# Side-chain replacements in a minibinder against PRL2-16

The target was PRL2-16, with this sequence: MAALPVFRWRLAPDGYATRRQLRAQGLRPGGQEVAAQLERPRRRRGPLVAHLYRIDAAKPVRPMTPGRWAALAAANRARRTCPACRRDAGYVIPAALGMCVPCAYPDPADPPRSV

The starting binder had this sequence: SNEFYDEFEDYDLEDILRYLEQEYEHFKKHSRSKLEKLVFLEQLEDQAQFVMKRVEDELFDEEGEELMERVKKFMKEVKKIRKEVEEEEEQ

Predicted starting complex, target first:
């Protein structure tokens, strides 16, 4: 595997972009590997190394609309819903328990009586 | 790679962090047992750690540096509260 090309600040070739530059175009890297590096000098520290991605392999960012917020919230509500009592537990149901904590341990002083 | 995080692939890291911060605010408004608090805080810490690792790969411009500071501050808050909850007496 060859080392990544390294470019100086402002000398990256056309067709490459940082994640921030992609975001300004409504894009994200989209799972591609880093294609190159860009060095950015700093006054009192060593240079920053920025990752460059190919624009032609980038994918659109899906903006967070109110509808997408609602869909994300609904999906996570489903993961937090106890299958035994049907209440929103407020945390993802632990796979090890299969139910919310109050259902698994209805009396903290006593262990569950039946399984 | 974790199936739990697959649905976050389409979202920007800042949006994911905002989602986690909102979940934390909802947590503070609800009464829960000690064990329930610990379950939630452990999950939240894992999710915030996931965000922090992805931001580390992109900490090469000012926006990335600002997001890193924000997620580190959030992680510090979550870890502090988790430690405080661990020291609560059972009731």
């Amino acid at each position: 595997m060859a080392a990544l090309p390294v470019f100086r600040w402002r000398l990256a070739p056309d067709g490459y972009a940082t994640r921030r530059q992609l975001r300004a175009q409504g894009l994200r890297p989209g799972g591609q590997e880093v294609a190159a590096q860009l060095e950015r000098p700093r006054r009192r520290r060593g240079p920053l190394v920025a990752h460059l991605y190919r624009i032609d392999a980038a994918k659109p960012v899906r903006p967070m609309t109110p509808g997408r917020w609602a869909a994300l919230a609904a999906a996570n509500r489903a993961r937090r819903t106890c299958p035994a009592c049907r209440r929103d537990a407020g945390y993802v149901i632990p796979a090890a328990l299969g139910m919310c904590v109050p259902c698994a341990y209805p009396d903290p002083a006593d262990p569950p009586r039946s399984v | 790679s974790n199936e739990f995080y697959d649905e976050f692939e389409d979202y920007d890291l800042e949006d994911i962090l905002r989602y986690l911060e909102q979940e934390y605010e909802h947590f503070k408004k609800h009464s829960r047992s000690k064990l329930e608090k610990l379950v939630f805080l452990e999950q939240l810490e894992d999710q915030a750690q996931f965000v922090m690792k992805r931001v580390e790969d992109e900490l090469f411009d000012e926006e990335g540096e600002e997001l890193m500071e924000r997620v580190k501050k959030f992680m510090k808050e979550v870890k502090k509260i988790r430690k405080e909850v661990e020291e609560e007496e059972e009731q």

All structures and binding effects reported here were computed, and none were measured.

## Trial 1

The replacements were L to F at position 35, Q to M at 43 and E to M at 58. The predicted outcome, against the starting binder as parent sequence, was a large loss. No reliable pose emerged. In helix 3, L35 had rested on target V101, Q43 had hydrogen-bonded to the backbone of target V92, and E58 had paired with target R19. Methionine can reproduce neither polar interaction, which may explain the loss, though no replacement was isolated.

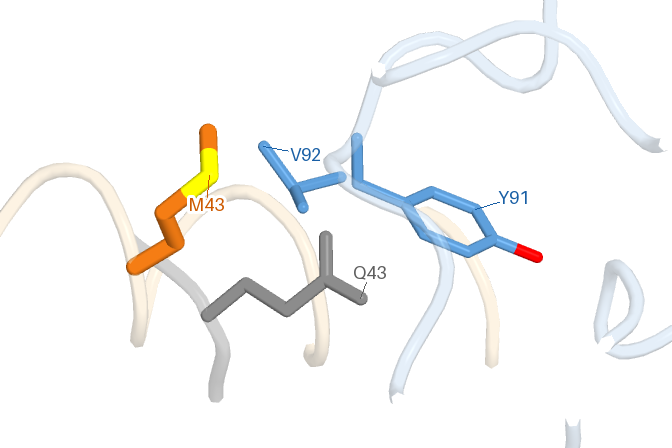
Q to M at binder position 43 beside target Y91 and V92, with the old side chain gray, the new one orange and target residues blue. Only one of the repeated predictions is pictured each time, with dashes for its possible hydrogen bonds; the text counts only contacts that most of the models share.

## Trial 2

This trial changed D to G at position 12, E to K at 21 and V to I at 39. In simulations, the variant was predicted to bind more favorably than the parent sequence, and it was carried forward. In helix 3, I39 kept valine's contact with target Y91 and also reached target P94, so its extra carbon plausibly improved nonpolar packing. G12, in a loop, gave up a salt bridge to target R23. Position 21 had no lasting target contact before or after.

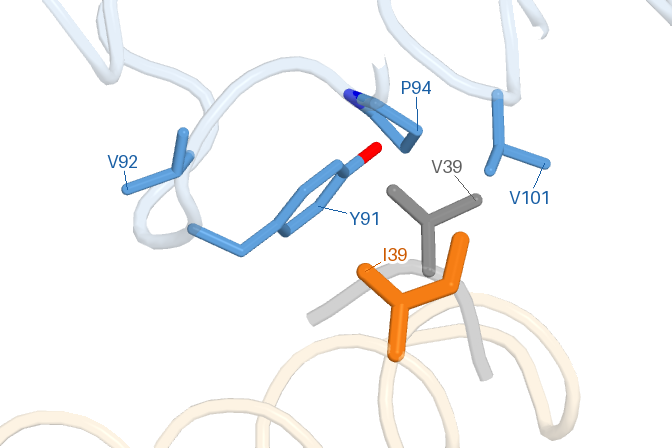
V to I at binder position 39, with target Y91, V92, P94 and V101.

## Trial 3

With E to Q at position 36, E to K at 58 and L to W at 59, the binder was predicted to rank below the parent sequence. The pose shifted. In helix 3, Q36 still lay against target Y91, V101 and P102, but lacked glutamate's hydrogen bond to Y91. K58 left target R19 and R20, as might be expected of a positive side chain facing arginines. Loop residue 59 moved from target L48 to R19.

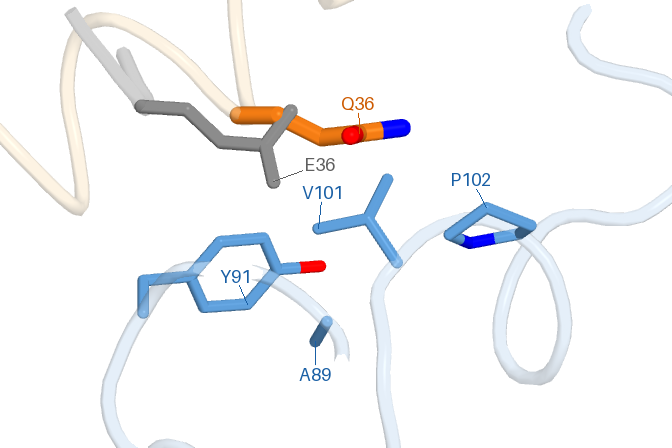
E to Q at binder position 36, with target A89, Y91, V101 and P102.

## Trial 4

The replacements were F to Q at position 4, E to W at 7 and R to Q at 32. The computed outcome was a wash, and the parent sequence stayed. In helix 1, W7 kept contact with target L72 but lost the salt bridge to target R79, which Q4 now leaned on. Loop residue 32 lost its hydrogen bond to the backbone of target A89. A new salt bridge from binder E9 to target R19 may have compensated.

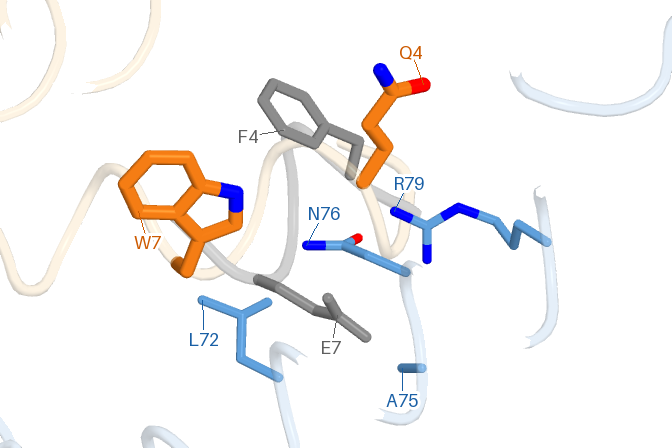
E to W at binder position 7 and F to Q at 4, with target L72, A75, N76 and R79.

## Trial 5

This trial changed E to R at position 3, E to L at 7 and E to L at 36. The modelled variant bound far less favorably than the parent sequence. Its placement on the target was uncertain. Binder E3 and E7 had both paired with target R79, where an arginine could instead be repelled. Leucine at 36 could not hydrogen-bond to target Y91.

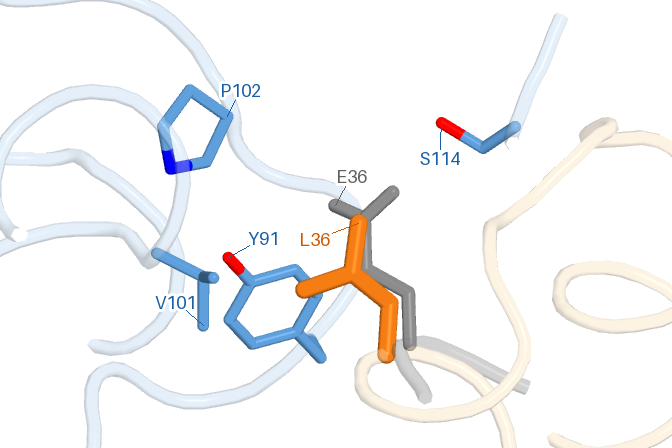
E to L at binder position 36, with target Y91, V101, P102 and S114.

## Trial 6

With E to V at position 36 and G to N at 64, the binder was expected to rank far below the parent sequence. No dependable pose was found. G64, in helix 4, had only grazed target R20, whereas E36 had been seated against target Y91, V101 and P102. Short, branched valine lacks glutamate's reach and polar tip, making it the likelier cause.

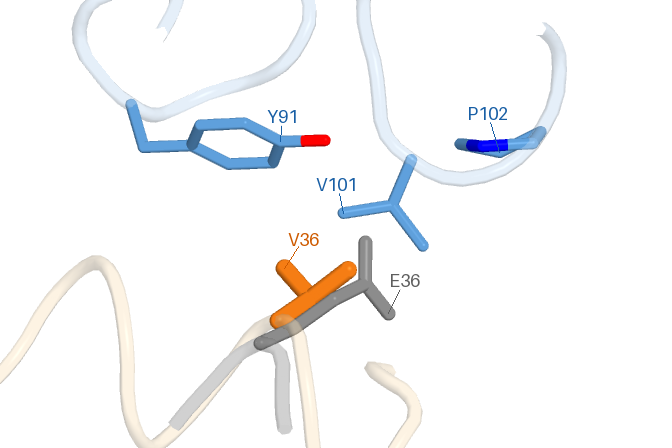
E to V at binder position 36, with target Y91, V101 and P102.

## Trial 7

The replacements were D to E at position 10, R to G at 32 and E to W at 36. The predicted result was a large loss against the parent sequence. The complex could not be placed reliably. D10, in helix 1, had formed salt bridges with target R28, R62 and R68, and glutamate preserved that charge on a longer arm. Glycine removed the side chain that had bonded to target A89, and tryptophan may have been too bulky beside target Y91.

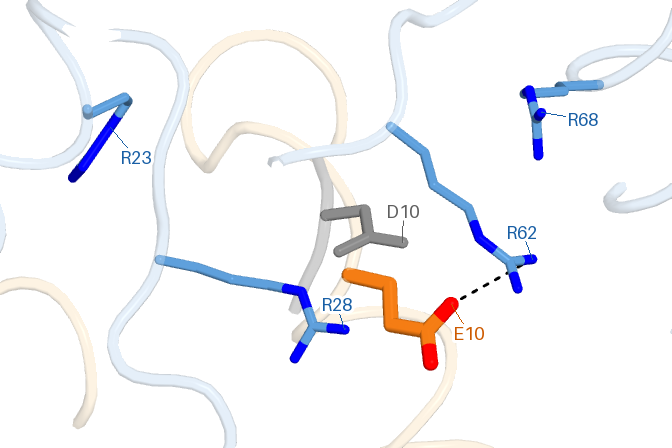
D to E at binder position 10, with target R23, R28, R62 and R68.

## Trial 8

This trial changed E to K at position 36 and E to R at 56, both in helix 3. In simulations, the variant was predicted to bind much less favorably than the parent sequence. It had no trustworthy pose. E56 had merely brushed target V49, so suspicion again fell on position 36, where lysine could not accept a hydrogen bond from target Y91. Both charge reversals also made the binder less complementary to an arginine-rich target.

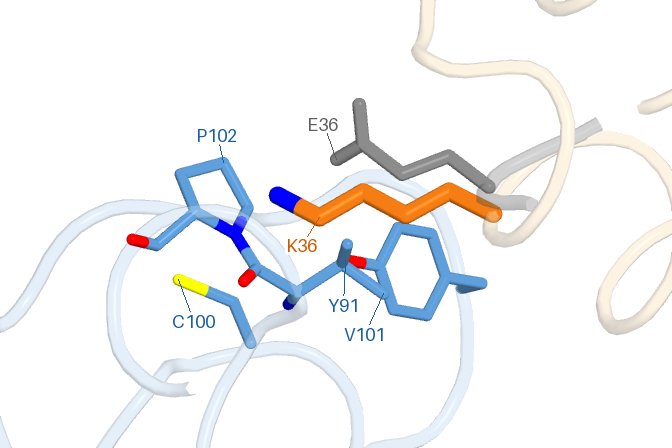
E to K at binder position 36, laid onto the parent sequence's pose, with target Y91, C100, V101 and P102.

## Trial 9

With F to L at positions 8 and 60 and E to L at 65, the binder was predicted to rank alongside the parent sequence, which was retained. The smaller L8 largely withdrew from target L72. In its loop, L60 kept contact with target L38 and exchanged target W9 for R40 and A50, suggesting that this patch accepted either hydrophobic shape. Position 65, in helix 4, remained off the interface.

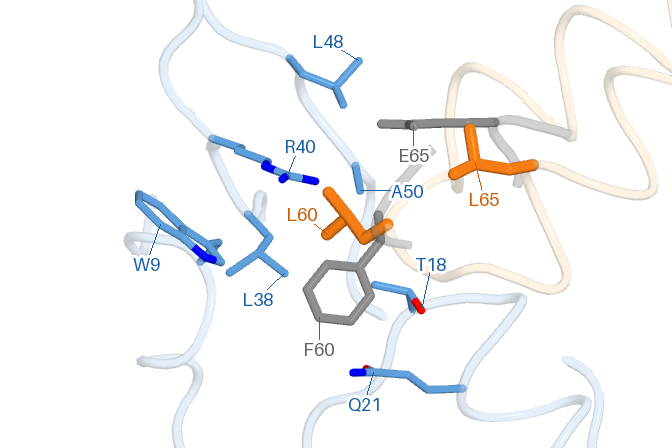
F to L at binder position 60 and E to L at 65, with target W9, T18, Q21, L38, R40, L48 and A50.

## Trial 10

The replacements were F to E at position 4, F to I at 8 and R to Q at 32. The computed outcome was a loss relative to the parent sequence. E4 formed a salt bridge with target R79, but binder E3 lost its own. I8 scarcely reached target L72, and Q32 lacked the bond to target A89. Similar changes at 8 and 32 had been tolerated earlier, so removing both helix 1 phenylalanines together may have cost too much packing.

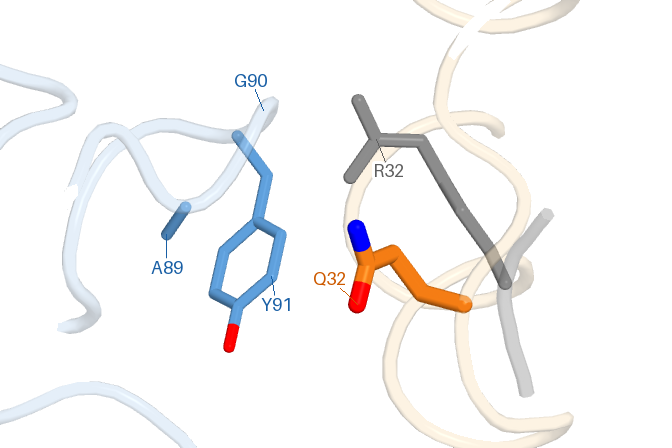
R to Q at binder position 32, with target A89, G90 and Y91.

## Trial 11

This trial changed R to F at position 18, R to Q at 32 and G to D at 64. The modelled variant bound about as favorably as the parent sequence and was not kept. Q32 preserved the hydrogen bond to target A89 this time, and position 18, in helix 2, made no lasting contact. D64 gained a salt bridge to target R20, perhaps offset by those lost from binder E3 and D10 to target R79 and R68, respectively.

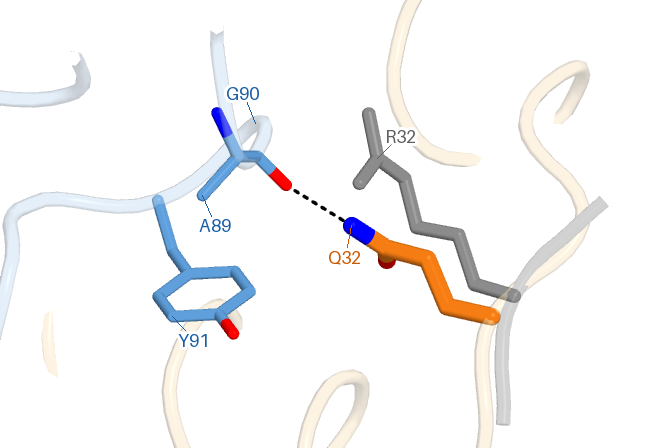
R to Q at binder position 32, near target A89, G90 and Y91.

## Trial 12

With D to Y at position 10 and E to N at 23, the binder was expected to rank level with the parent sequence, which stayed. Y10 still lay against target R62 but gave up the salt bridges to target R28, R62 and R68. N23, in helix 2, lost the pairing with target R80. The contacts did not explain why removing these charges cost so little.

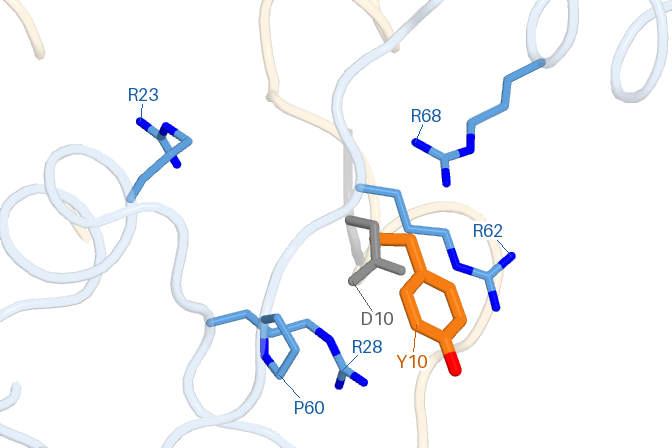
D to Y at binder position 10, with target R23, R28, P60, R62 and R68.

## Trial 13

The replacements were E to K at position 3, E to Q at 9 and I to M at 39. The predicted outcome was a loss against the parent sequence. M39 retained contact with target Y91 and P94, and position 9 touched the target only lightly either way. K3 lost its salt bridge to target R79, as did binder E7. Making helix 1 less negative beside the target's arginines plausibly contributed.

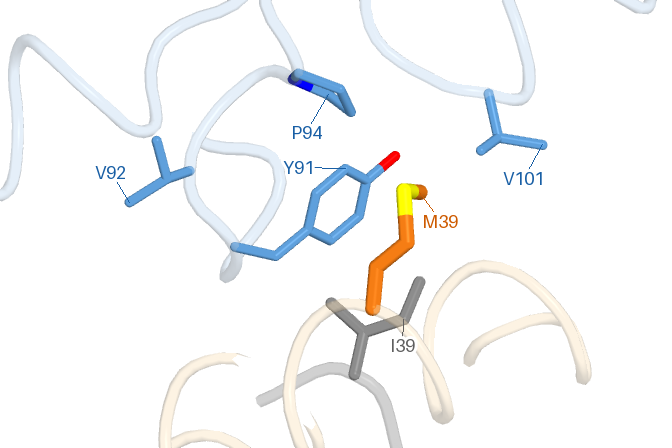
I to M at binder position 39, with target Y91, V92, P94 and V101.

## Trial 14

This trial changed E to V at position 7 and Y to M at 11. In simulations, the variant was predicted to bind more favorably than the parent sequence, and it became the new parent. V7 surrendered the salt bridge to target R79 but packed against target M64 as well as L72. Loop residue M11 left target L72, stayed on M64 and W69, and hydrogen-bonded through its backbone to target R23. Compact valine and flexible methionine may together have fitted this nonpolar patch better.

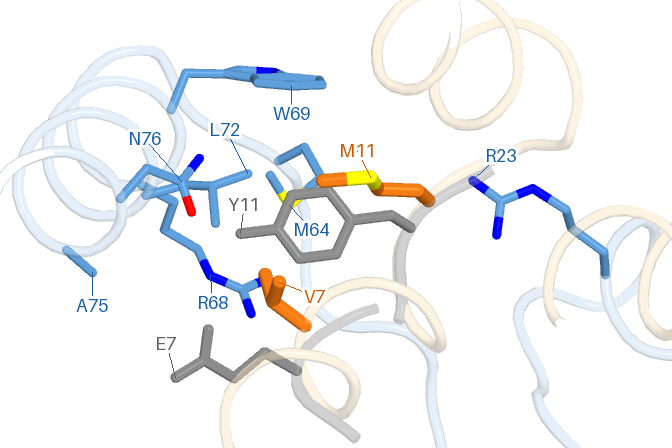
Y to M at binder position 11 and E to V at 7, with target R23, M64, R68, W69, L72, A75 and N76.

## Trial 15

With F to L at position 4 and F to Y at 50, the binder was predicted to rank above the parent sequence, and both replacements were kept. L4 only skimmed target L72 and R79, where phenylalanine had packed. Position 50, in helix 3, had no stable target contact in either form. Binder D6 gained a salt bridge to target R28, but the replaced residues' own contacts did not explain the improvement.

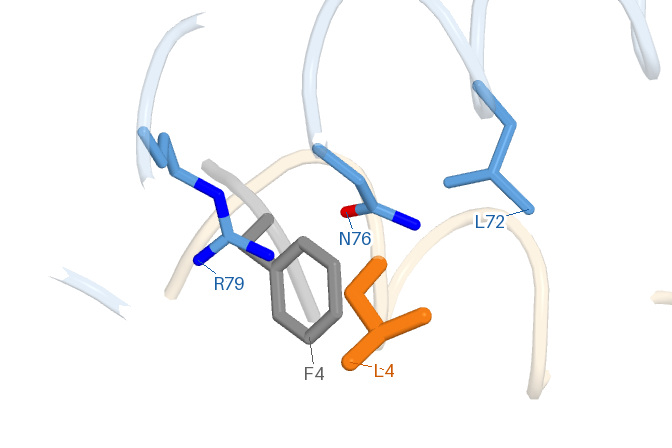
F to L at binder position 4, with target L72, N76 and R79.

## Trial 16

The replacements were D to E at position 6, L to Y at 13 and R to K at 32. The computed outcome was a gain over the parent sequence, and the variant was adopted. In helix 2, Y13 reached target R20, which leucine had not, and an aromatic ring suits arginine's flat side chain. That contact may have outweighed the salt bridges to target R28 and R62 that E6 lost. Position 32 went from marginal contact to nothing lasting.

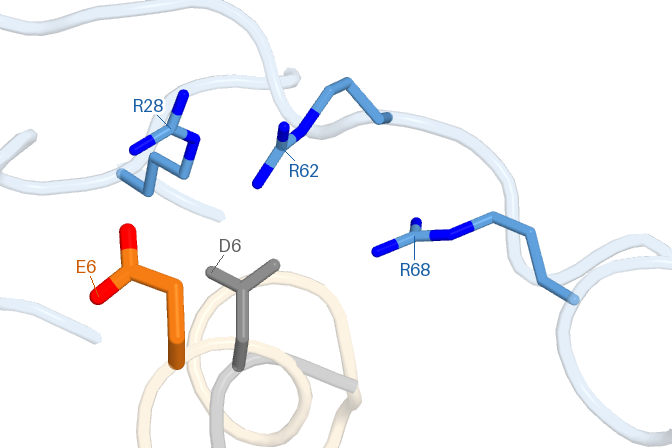
D to E at binder position 6, with target R28, R62 and R68.

## The best design and what the predictions favor

The best design combined the replacements from trials 2, 14, 15 and 16. It was predicted to bind far better than the starting binder, with a confidently modelled interface.

Its sequence was: SNELYEVFEDMGYEDILRYLKQEYEHFKKHSKSKLEKLIFLEQLEDQAQYVMKRVEDELFDEEGEELMERVKKFMKEVKKIRKEVEEEEEQ

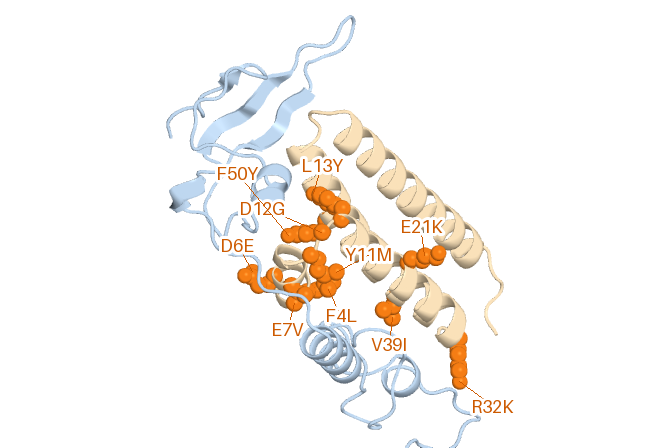
The whole final complex, with the target pale blue, the binder pale orange and side chains that differ from the start as orange spheres.

The predictions favored keeping binder E36, hydrogen-bonded to target Y91 and packed against V101 and P102. Every variant that replaced it fared worse, although each carried other changes. Around it, binder L35, I39 and F40 supplied hydrophobic packing, and Q43 bonded to the backbone of target V92.

Against target M64, W69 and L72, the favored designs placed modest nonpolar side chains at binder positions 4, 7 and 11, with Y19 alongside. Binder L59 and F60 covered target L48, L38 and A50, and leucine was tolerated at 60.

The target's arginines were met mainly by acids: binder E9 at R19, D10 at R28, R62 and R68, E23 at R80, and E58, D61 and E63 at R20, where binder Y13 also packed. Several salt bridges, including those of binder D10 and E23, appeared dispensable, but every variant that turned an interface glutamate into lysine or arginine ranked lower. Overall, the predictions favored preserving E36, fitting the nonpolar patches closely and avoiding such charge reversals.